The target was a bacterial type II toxin-antitoxin system toxin of the RelE/ParE family.

Target sequence: MNNAFHYQVRVLRPAERDYFQILDYLMEKSPQAAEKFEEKFIKILERLKRSPFFGKIPNDKELRVEGYRMAILGKYLVFYIVQGTVVEVHRIIHGARDYLKILRGY

Starting minibinder: DVVEEVLEAMEVLLSELDSILENSPNIDSETKIKILTEHFIIFLALFAKVKNPEERKEVKRKFSEGFDKIKDKFEEKEEQ

Predicted structure:
């Protein structure tokens, strides 16, 4: 598949809230890390518009069946699903957290 | 000064989104998503210019309040 196809990226409200919550945390701990986080997130969104299959498929079977992919954003993972020509960004979660529980709503 | 410029640009950004909803009642879902995401990315670039922590809180709050209202309108219209 060539780069002529474009996807429309939808950042869901939980992911939007995750983004700003993480920025607030990073700004207090490491302003440099916050700046890099901002830059990388924008680059991820632009890349999702053109080539959304670059993200890793999770090892967890339930997440794989649901269609999740993960883009690396520093210590965080951007969880998204490709639905036809729309890419849905669902959550941004620290890689050390139990993201199965968070994504499943346990 | 920087924060004032960002707040003014943000108000224009949100007003433009609101105007698009008013003037384009039959926008399809894919176009709604494109417009919302493009404006969100523009805001992220504007937000990155504000470095003072207290000013960042104010800008984020005002944007979130306005952007959420516009998204509610787009989603409500999508359901109709």
């Amino acid at each position: 598949m060539n780069n002529a196809f474009h996807y429309q990226v939808r950042v869901l409200r939980p992911a939007e809230r995750d983004y700003f919550q993480i920025l607030d945390y990073l700004m207090e701990k490491s302003p440099q890390a916050a700046e890099k986080f901002e830059e990388k997130f924008i680059k991820i969104l632009e890349r999702l518009k053109r080539s959304p299959f670059f993200g890793k498929i999770p090892n967890d079977k339930e997440l794989r069946v649901e269609g999740y992919r993960m883009a690396i954003l520093g210590k965080y993972l951007v969880f998204y699903i490709v639905q036809g020509t729309v890419v849905e960004v669902h959550r941004i979660i620290h890689g050390a957290r139990d993201y199965l529980k968070i994504l499943r709503g346990y | 000064d920087v924060v004032e410029e960002v707040l003014e640009a943000m108000e224009v950004l949100l007003s433009e989104l609101d105007s698009i909803l008013e003037n384009s009642p039959n926008i399809d879902s894919e176009t709604k998503i494109k417009i919302l995401t493009e404006h969100f990315i523009i805001f992220l670039a504007l937000f990155a210019k504000v470095k003072n922590p207290e000013e960042r809180k104010e800008v984020k709050r005002k944007f979130s309040e306005g952007f959420d209202k516009i998204k509610d309108k787009f989603e409500e219209k999508e359901e109709q």

All structures and effects on binding described here were computed predictions, not measurements.

In step 1, upon Arg56Tyr and Lys71Glu, the complex was predicted to form less readily. Tyr56, on the binder's third helix, reached the target's Leu23 and Asp24 but gave up arginine's salt bridge to Glu38. Glu71 swapped attraction to the target's Glu16 and repulsion from Arg13 for the reverse. Losing the Glu38 pairing may have mattered, but the changes were not separated. The starting design remained the running best.

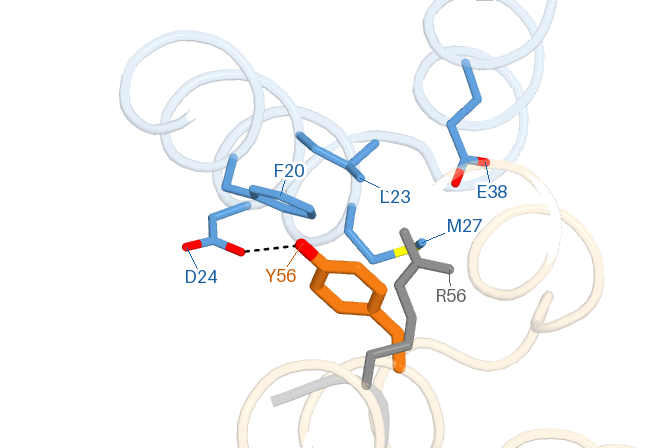
Arg56Tyr beside the target's Leu23, Asp24, Met27 and Glu38, with the old side chain gray, the new one orange and target residues blue. In every panel, a dashed line is a polar contact in that particular model; the text goes by what most predictions agree on, which may be fewer bonds.

In step 2, for the binder carrying Phe40Arg and Ala45Glu, predicted association was strongly disfavored relative to the running best. Phe40, on the second helix, had rested against the target's Val11, Glu16 and Phe20, while Ala45 had grazed Ile42. The variant could not be placed reliably, perhaps because both changes put charge against largely nonpolar surface. Neither was kept.

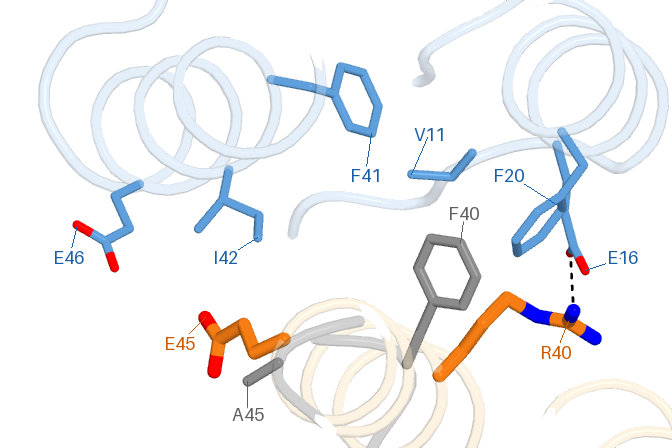
Phe40Arg and Ala45Glu near the target's Val11, Glu16, Phe20 and Ile42.

With Phe47Trp and Glu75Gly in step 3, the modelled binder gripped the target worse, and the pair was dropped. Phe47 had lain against the target's Phe20 and Leu23, and Glu75 had paired with Arg10 and Arg13. No dependable binding geometry emerged. Tryptophan may have been too bulky, while glycine removed a charge and tends to loosen helices.

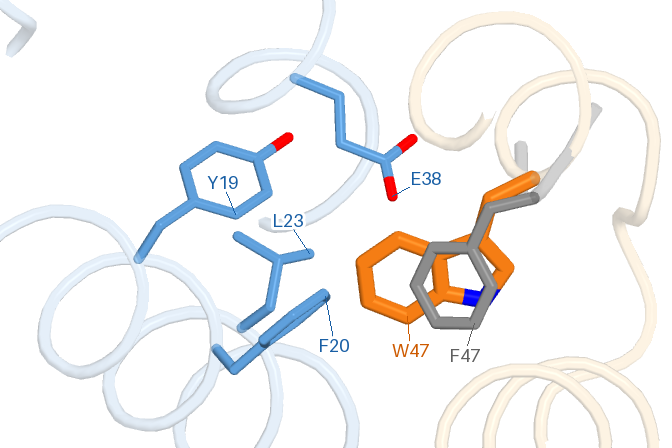
Phe47Trp with the target's Tyr19, Phe20, Leu23 and Glu38.

Step 4 introduced Lys34Asp and Pro53Ile, and the computed effect was strongly favorable for binding. Lys34 had only leaned on the target's Gln8, whereas Asp34 also formed a salt bridge with Arg10, as did the binder's Glu30 now. Pro53 had made no lasting contact, but Ile53, on the third helix, settled against the target's Met27 and Pro31. Charge pairing and added nonpolar contact plausibly outweighed lost hydrogen bonds to the target's Thr85 and Val9 backbone, though neither change could be credited alone. This became the running best.

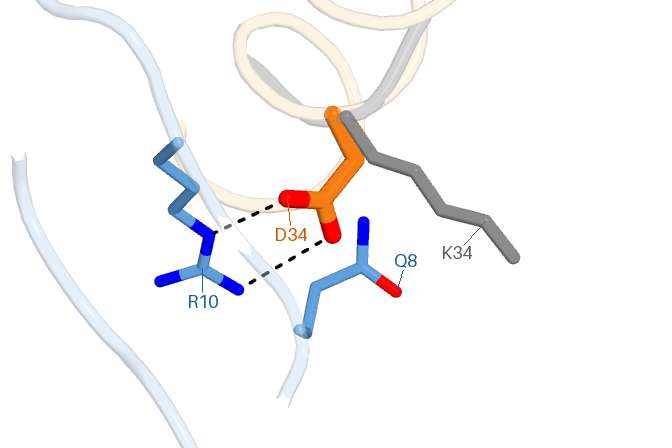
Lys34Asp by the target's Gln8 and Arg10, with the old binder laid onto the new pose.

Upon Phe40Arg and Lys71Glu in step 5, the complex was expected to form far less readily, and both were discarded. Phe40 had been nestled among the target's Val11, Glu16, Tyr19, Phe20 and Phe41, and Lys71 had paired with Glu16. As in step 2, the variant had no reliable placement. Phe40Arg was common to both, suggesting that this aromatic pocket accommodated a charged side chain poorly.

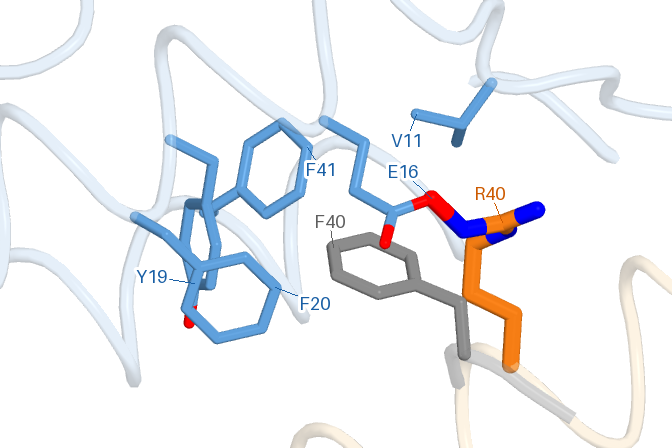
Phe40Arg among the target's Val11, Glu16, Tyr19, Phe20 and Phe41.

For the binder carrying Leu44Gly and Arg56Lys in step 6, computed association was weaker than for the running best, which stood. Leu44 had packed against the target's Tyr19, Phe41 and Ile42, but glycine only brushed Glu38, presumably leaving a hydrophobic gap. Lys56 preserved the Glu38 salt bridge and added contact with Met27, although that did not show it was harmless.

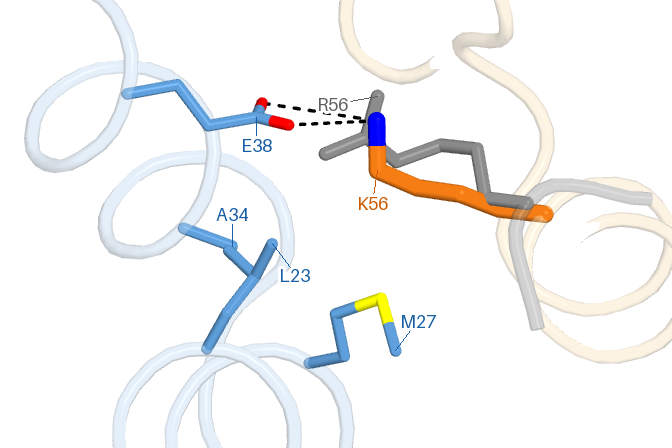
Arg56Lys near the target's Leu23, Met27, Ala34 and Glu38.

With Glu30Ile and Phe47Tyr in step 7, the binder was predicted to hold the target much less well. Ile30 lay on the target's Gln8 instead of pairing with Arg10, and the binder's Asp34 and Thr37 lost Arg10 too. Tyr47 kept the target's Leu23 but traded Glu38 for Phe20. Either the dismantled Arg10 contacts or the added hydroxyl could have been costly, and neither change went forward.

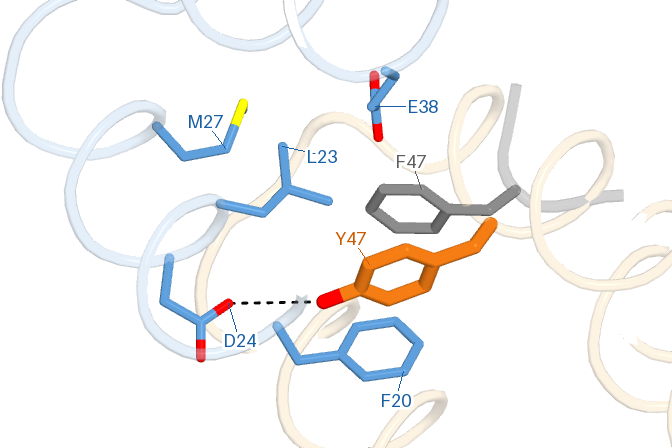
Phe47Tyr beside the target's Phe20, Leu23, Asp24, Met27 and Glu38.

Step 8 combined Glu30Phe and Asp34Glu, with a strongly unfavorable predicted effect on binding. Phe30 sat against the target's Gln8 and Val86, while Glu34 hardly reached His6 and Gln8. Both salt bridges to Arg10 disappeared, the binder shifted, and its Thr37 lost the hydrogen bond to the target's Val11 backbone. Retaining a negative charge at position 34 was thus not enough in this pairing, which was set aside.

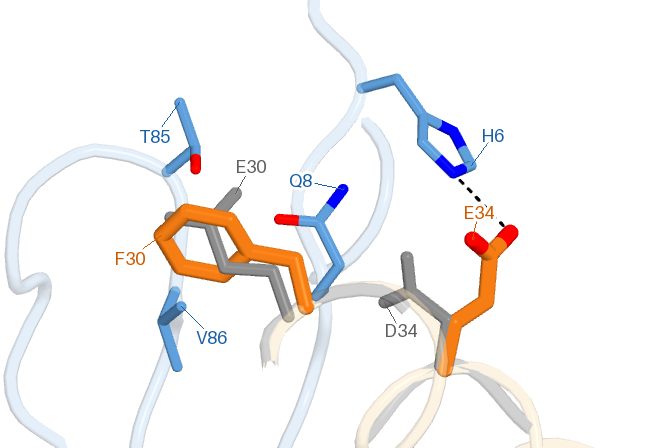
Asp34Glu and Glu30Phe near the target's His6, Gln8, Thr85 and Val86, with the old binder laid onto the new pose.

Upon Phe47Tyr and Phe63Glu in step 9, the modelled complex formed far less readily, leaving the running best unchanged. Tyr47 again moved from the target's Glu38 toward Phe20. Phe63, on the third helix, had packed against that same Phe20, but Glu63 found no stable partner. Losing this aromatic contact offered one explanation, though Phe47Tyr had now accompanied two large declines.

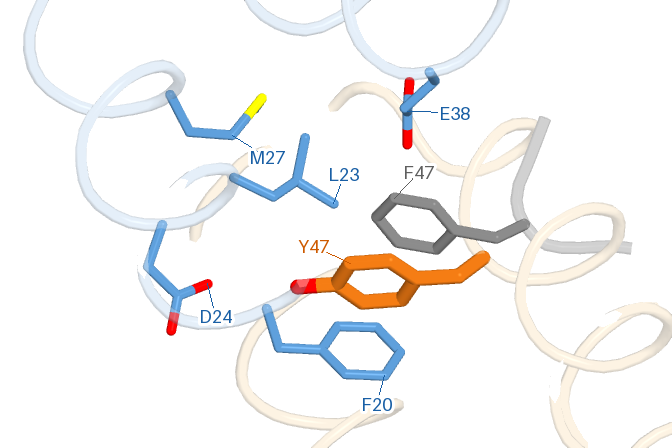
Phe47Tyr with the target's Phe20, Leu23, Asp24, Met27 and Glu38.

In step 10, for the binder carrying Phe63Ile and Ser64Phe, predicted association fell far below that of the running best. Ile63 no longer reached the target's Phe20. Phe64 packed on that ring, which serine had only skimmed, but the binder's Phe43 lost it and Ile53 lost the target's Met27. Moving the aromatic side chain along by one residue apparently disturbed its neighbors, and the pair was dropped.

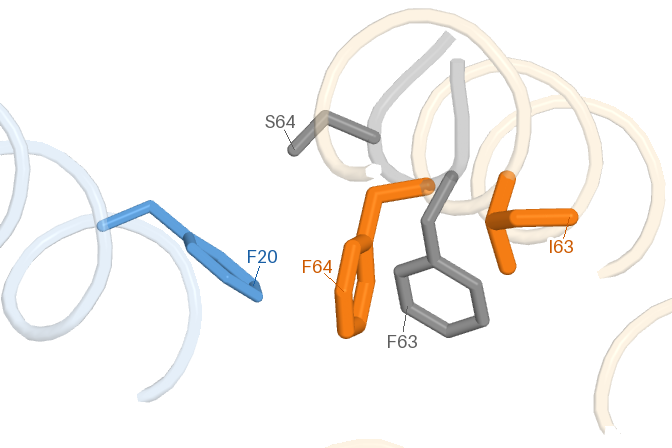
Ser64Phe and Phe63Ile around the target's Phe20.

With Phe67Leu and Lys71Ser in step 11, the binder was expected to grip the target better. Phe67 had rested on the target's Glu16, whereas Leu67 packed against Arg13. Ser71 only grazed Arg13 and Arg17, giving up lysine's salt bridge to Glu16 but also its repulsion from Arg13. Smaller, uncharged side chains may have suited this mixed-charge patch, where glutamate at 71 had appeared only in weaker designs. Both changes entered the running best, their separate contributions unknown.

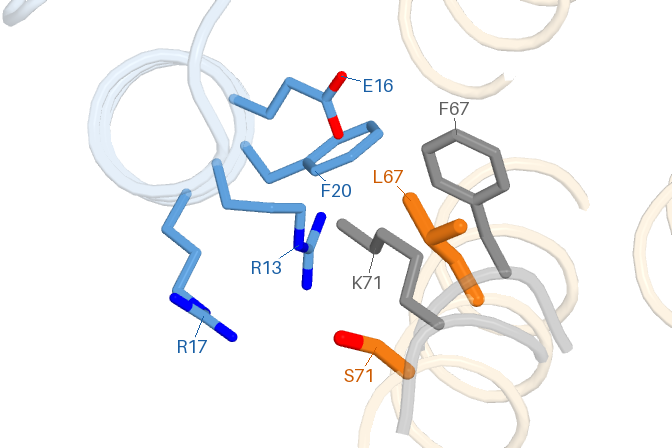
Lys71Ser and Phe67Leu by the target's Arg13, Glu16, Arg17 and Phe20.

Step 12 brought Phe47Leu and Ala48Val, and the computed effect on binding was unfavorable. Leu47 made only glancing contact with the target's Leu23, Met27 and Glu38, where phenylalanine had packed against Leu23 and Glu38. Val48 added just a light touch on Glu38 and Ile42. Alongside the tryptophan and tyrosine variants, this suggested a close fit for phenylalanine at 47. Neither change was retained.

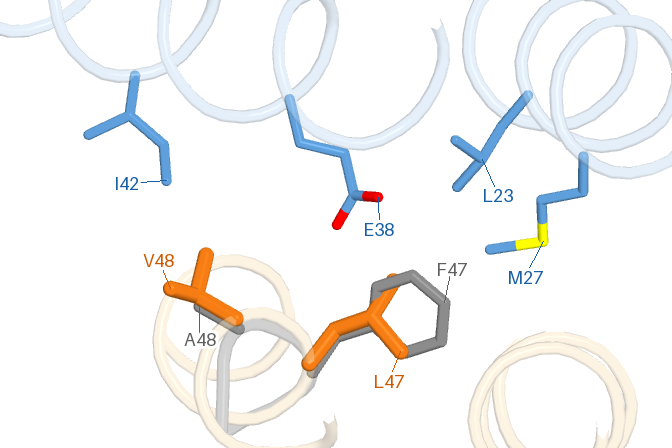
Phe47Leu and Ala48Val near the target's Leu23, Met27, Glu38 and Ile42.

Upon Arg56Lys and Gln80Asn in step 13, the complex was predicted to form less readily, so the running best stayed. Lys56 kept the salt bridge to the target's Glu38, and the binder's Lys51 gained one to Glu35. Position 80, at the binder's tail, had no persistent contact either way. Suspicion therefore fell on Lys56, though the contacts did not explain the decline.

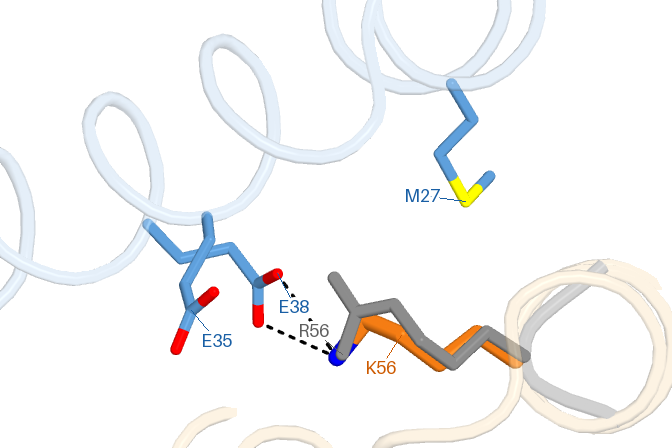
Arg56Lys with the target's Met27, Glu35 and Glu38.

For the binder carrying Glu30Tyr and Leu36Met in step 14, modelled association was on par with the running best, which was retained. Tyr30 lost the salt bridge but still lay against the target's Arg10, and Met36 only brushed Arg13, on which leucine had packed. Unlike in steps 7 and 8, the binder's Asp34 held on to Arg10, which may have made the charge at 30 dispensable.

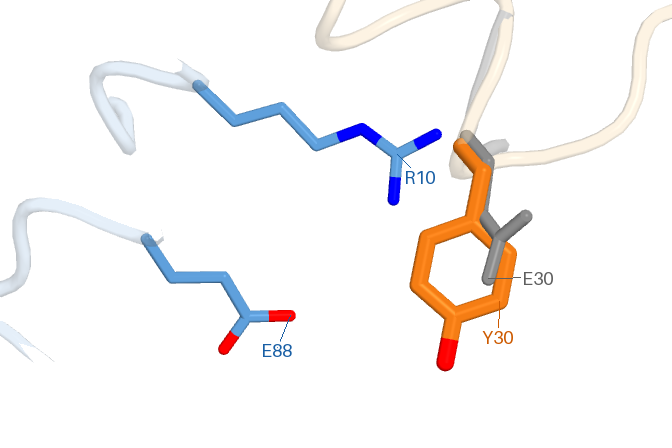
Glu30Tyr beside the target's Arg10 and Glu88.

With Glu30Tyr and Arg56Lys in step 15, the predicted grip on the target was worse, and neither was adopted. Tyr30 again lay on the target's Arg10 without a salt bridge, and Lys56 still paired with Glu38. Since Tyr30 had been tolerated alongside Met36, lysine was the likelier cause.

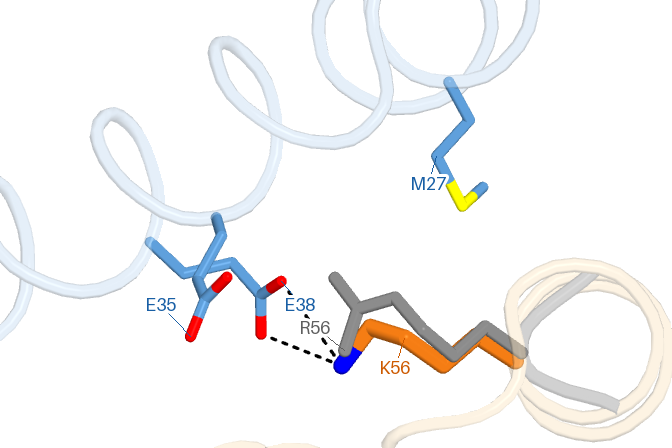
Arg56Lys near the target's Met27, Glu35 and Glu38.

Step 16 paired Arg56Lys with Arg61Asn, and the expected effect was unfavorable for binding. Lys56 maintained the bridge to the target's Glu38. Asn61 skimmed Asp24, where arginine had made no steady contact, and the binder's Lys60 stopped packing on Asp24. Every design with Lys56 had fared worse, perhaps because arginine's broader charged group engaged Glu38 better. These changes were also dropped.

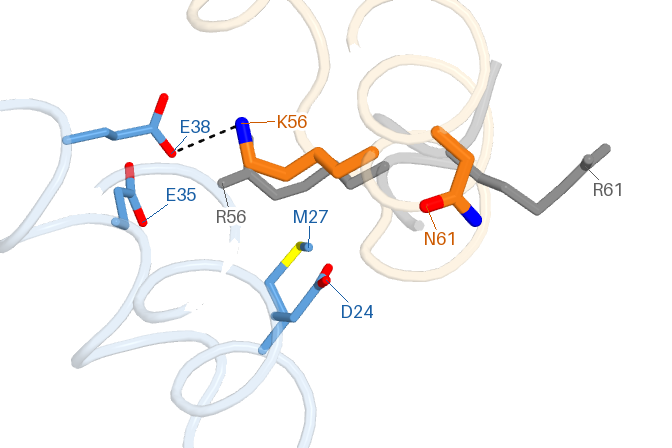
Arg56Lys and Arg61Asn with the target's Asp24, Met27, Glu35 and Glu38.

The best design overall came from step 11. It carried Lys34Asp, Pro53Ile, Phe67Leu and Lys71Ser, and was predicted to bind far better than the start, with a confidently modelled interface.

Final minibinder: DVVEEVLEAMEVLLSELDSILENSPNIDSETKIDILTEHFIIFLALFAKVKNIEERKEVKRKFSEGLDKISDKFEEKEEQ

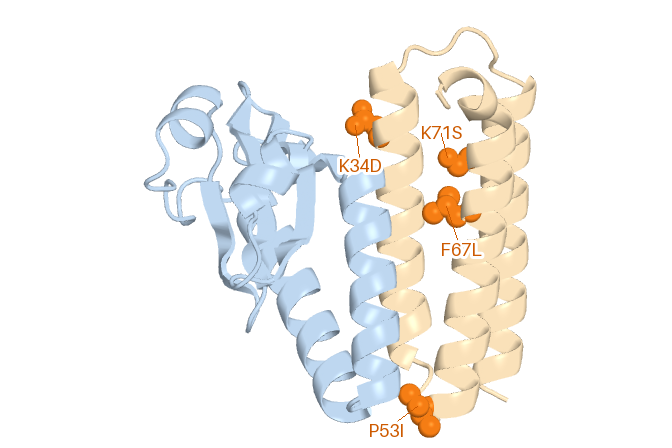
The whole final complex, with the target pale blue, the binder pale orange and side chains that differ from the start as orange spheres.

The predictions favored a hydrophobic center, with the binder's Phe40, Leu44, Phe47 and Phe63 covering the target's Val11, Tyr19, Phe20, Leu23, Phe41 and Ile42. Around it, they favored a short acid at binder position 34 for the target's Arg10, supported by glutamate or tyrosine at 30, and arginine at 56 for Glu38. The best design also had Thr37 hydrogen-bonded to the target's Val11 backbone, nonpolar Ile53 against Met27 and Pro31, Lys60 paired with Asp24, and uncharged Leu67 and Ser71 beside Arg13. Although changes were always tested in pairs, the predictions argued against charge or cavities in the hydrophobic center, replacing phenylalanine at 47 or 63, lysine at 56, and anything that pulled position 34 away from the target's Arg10.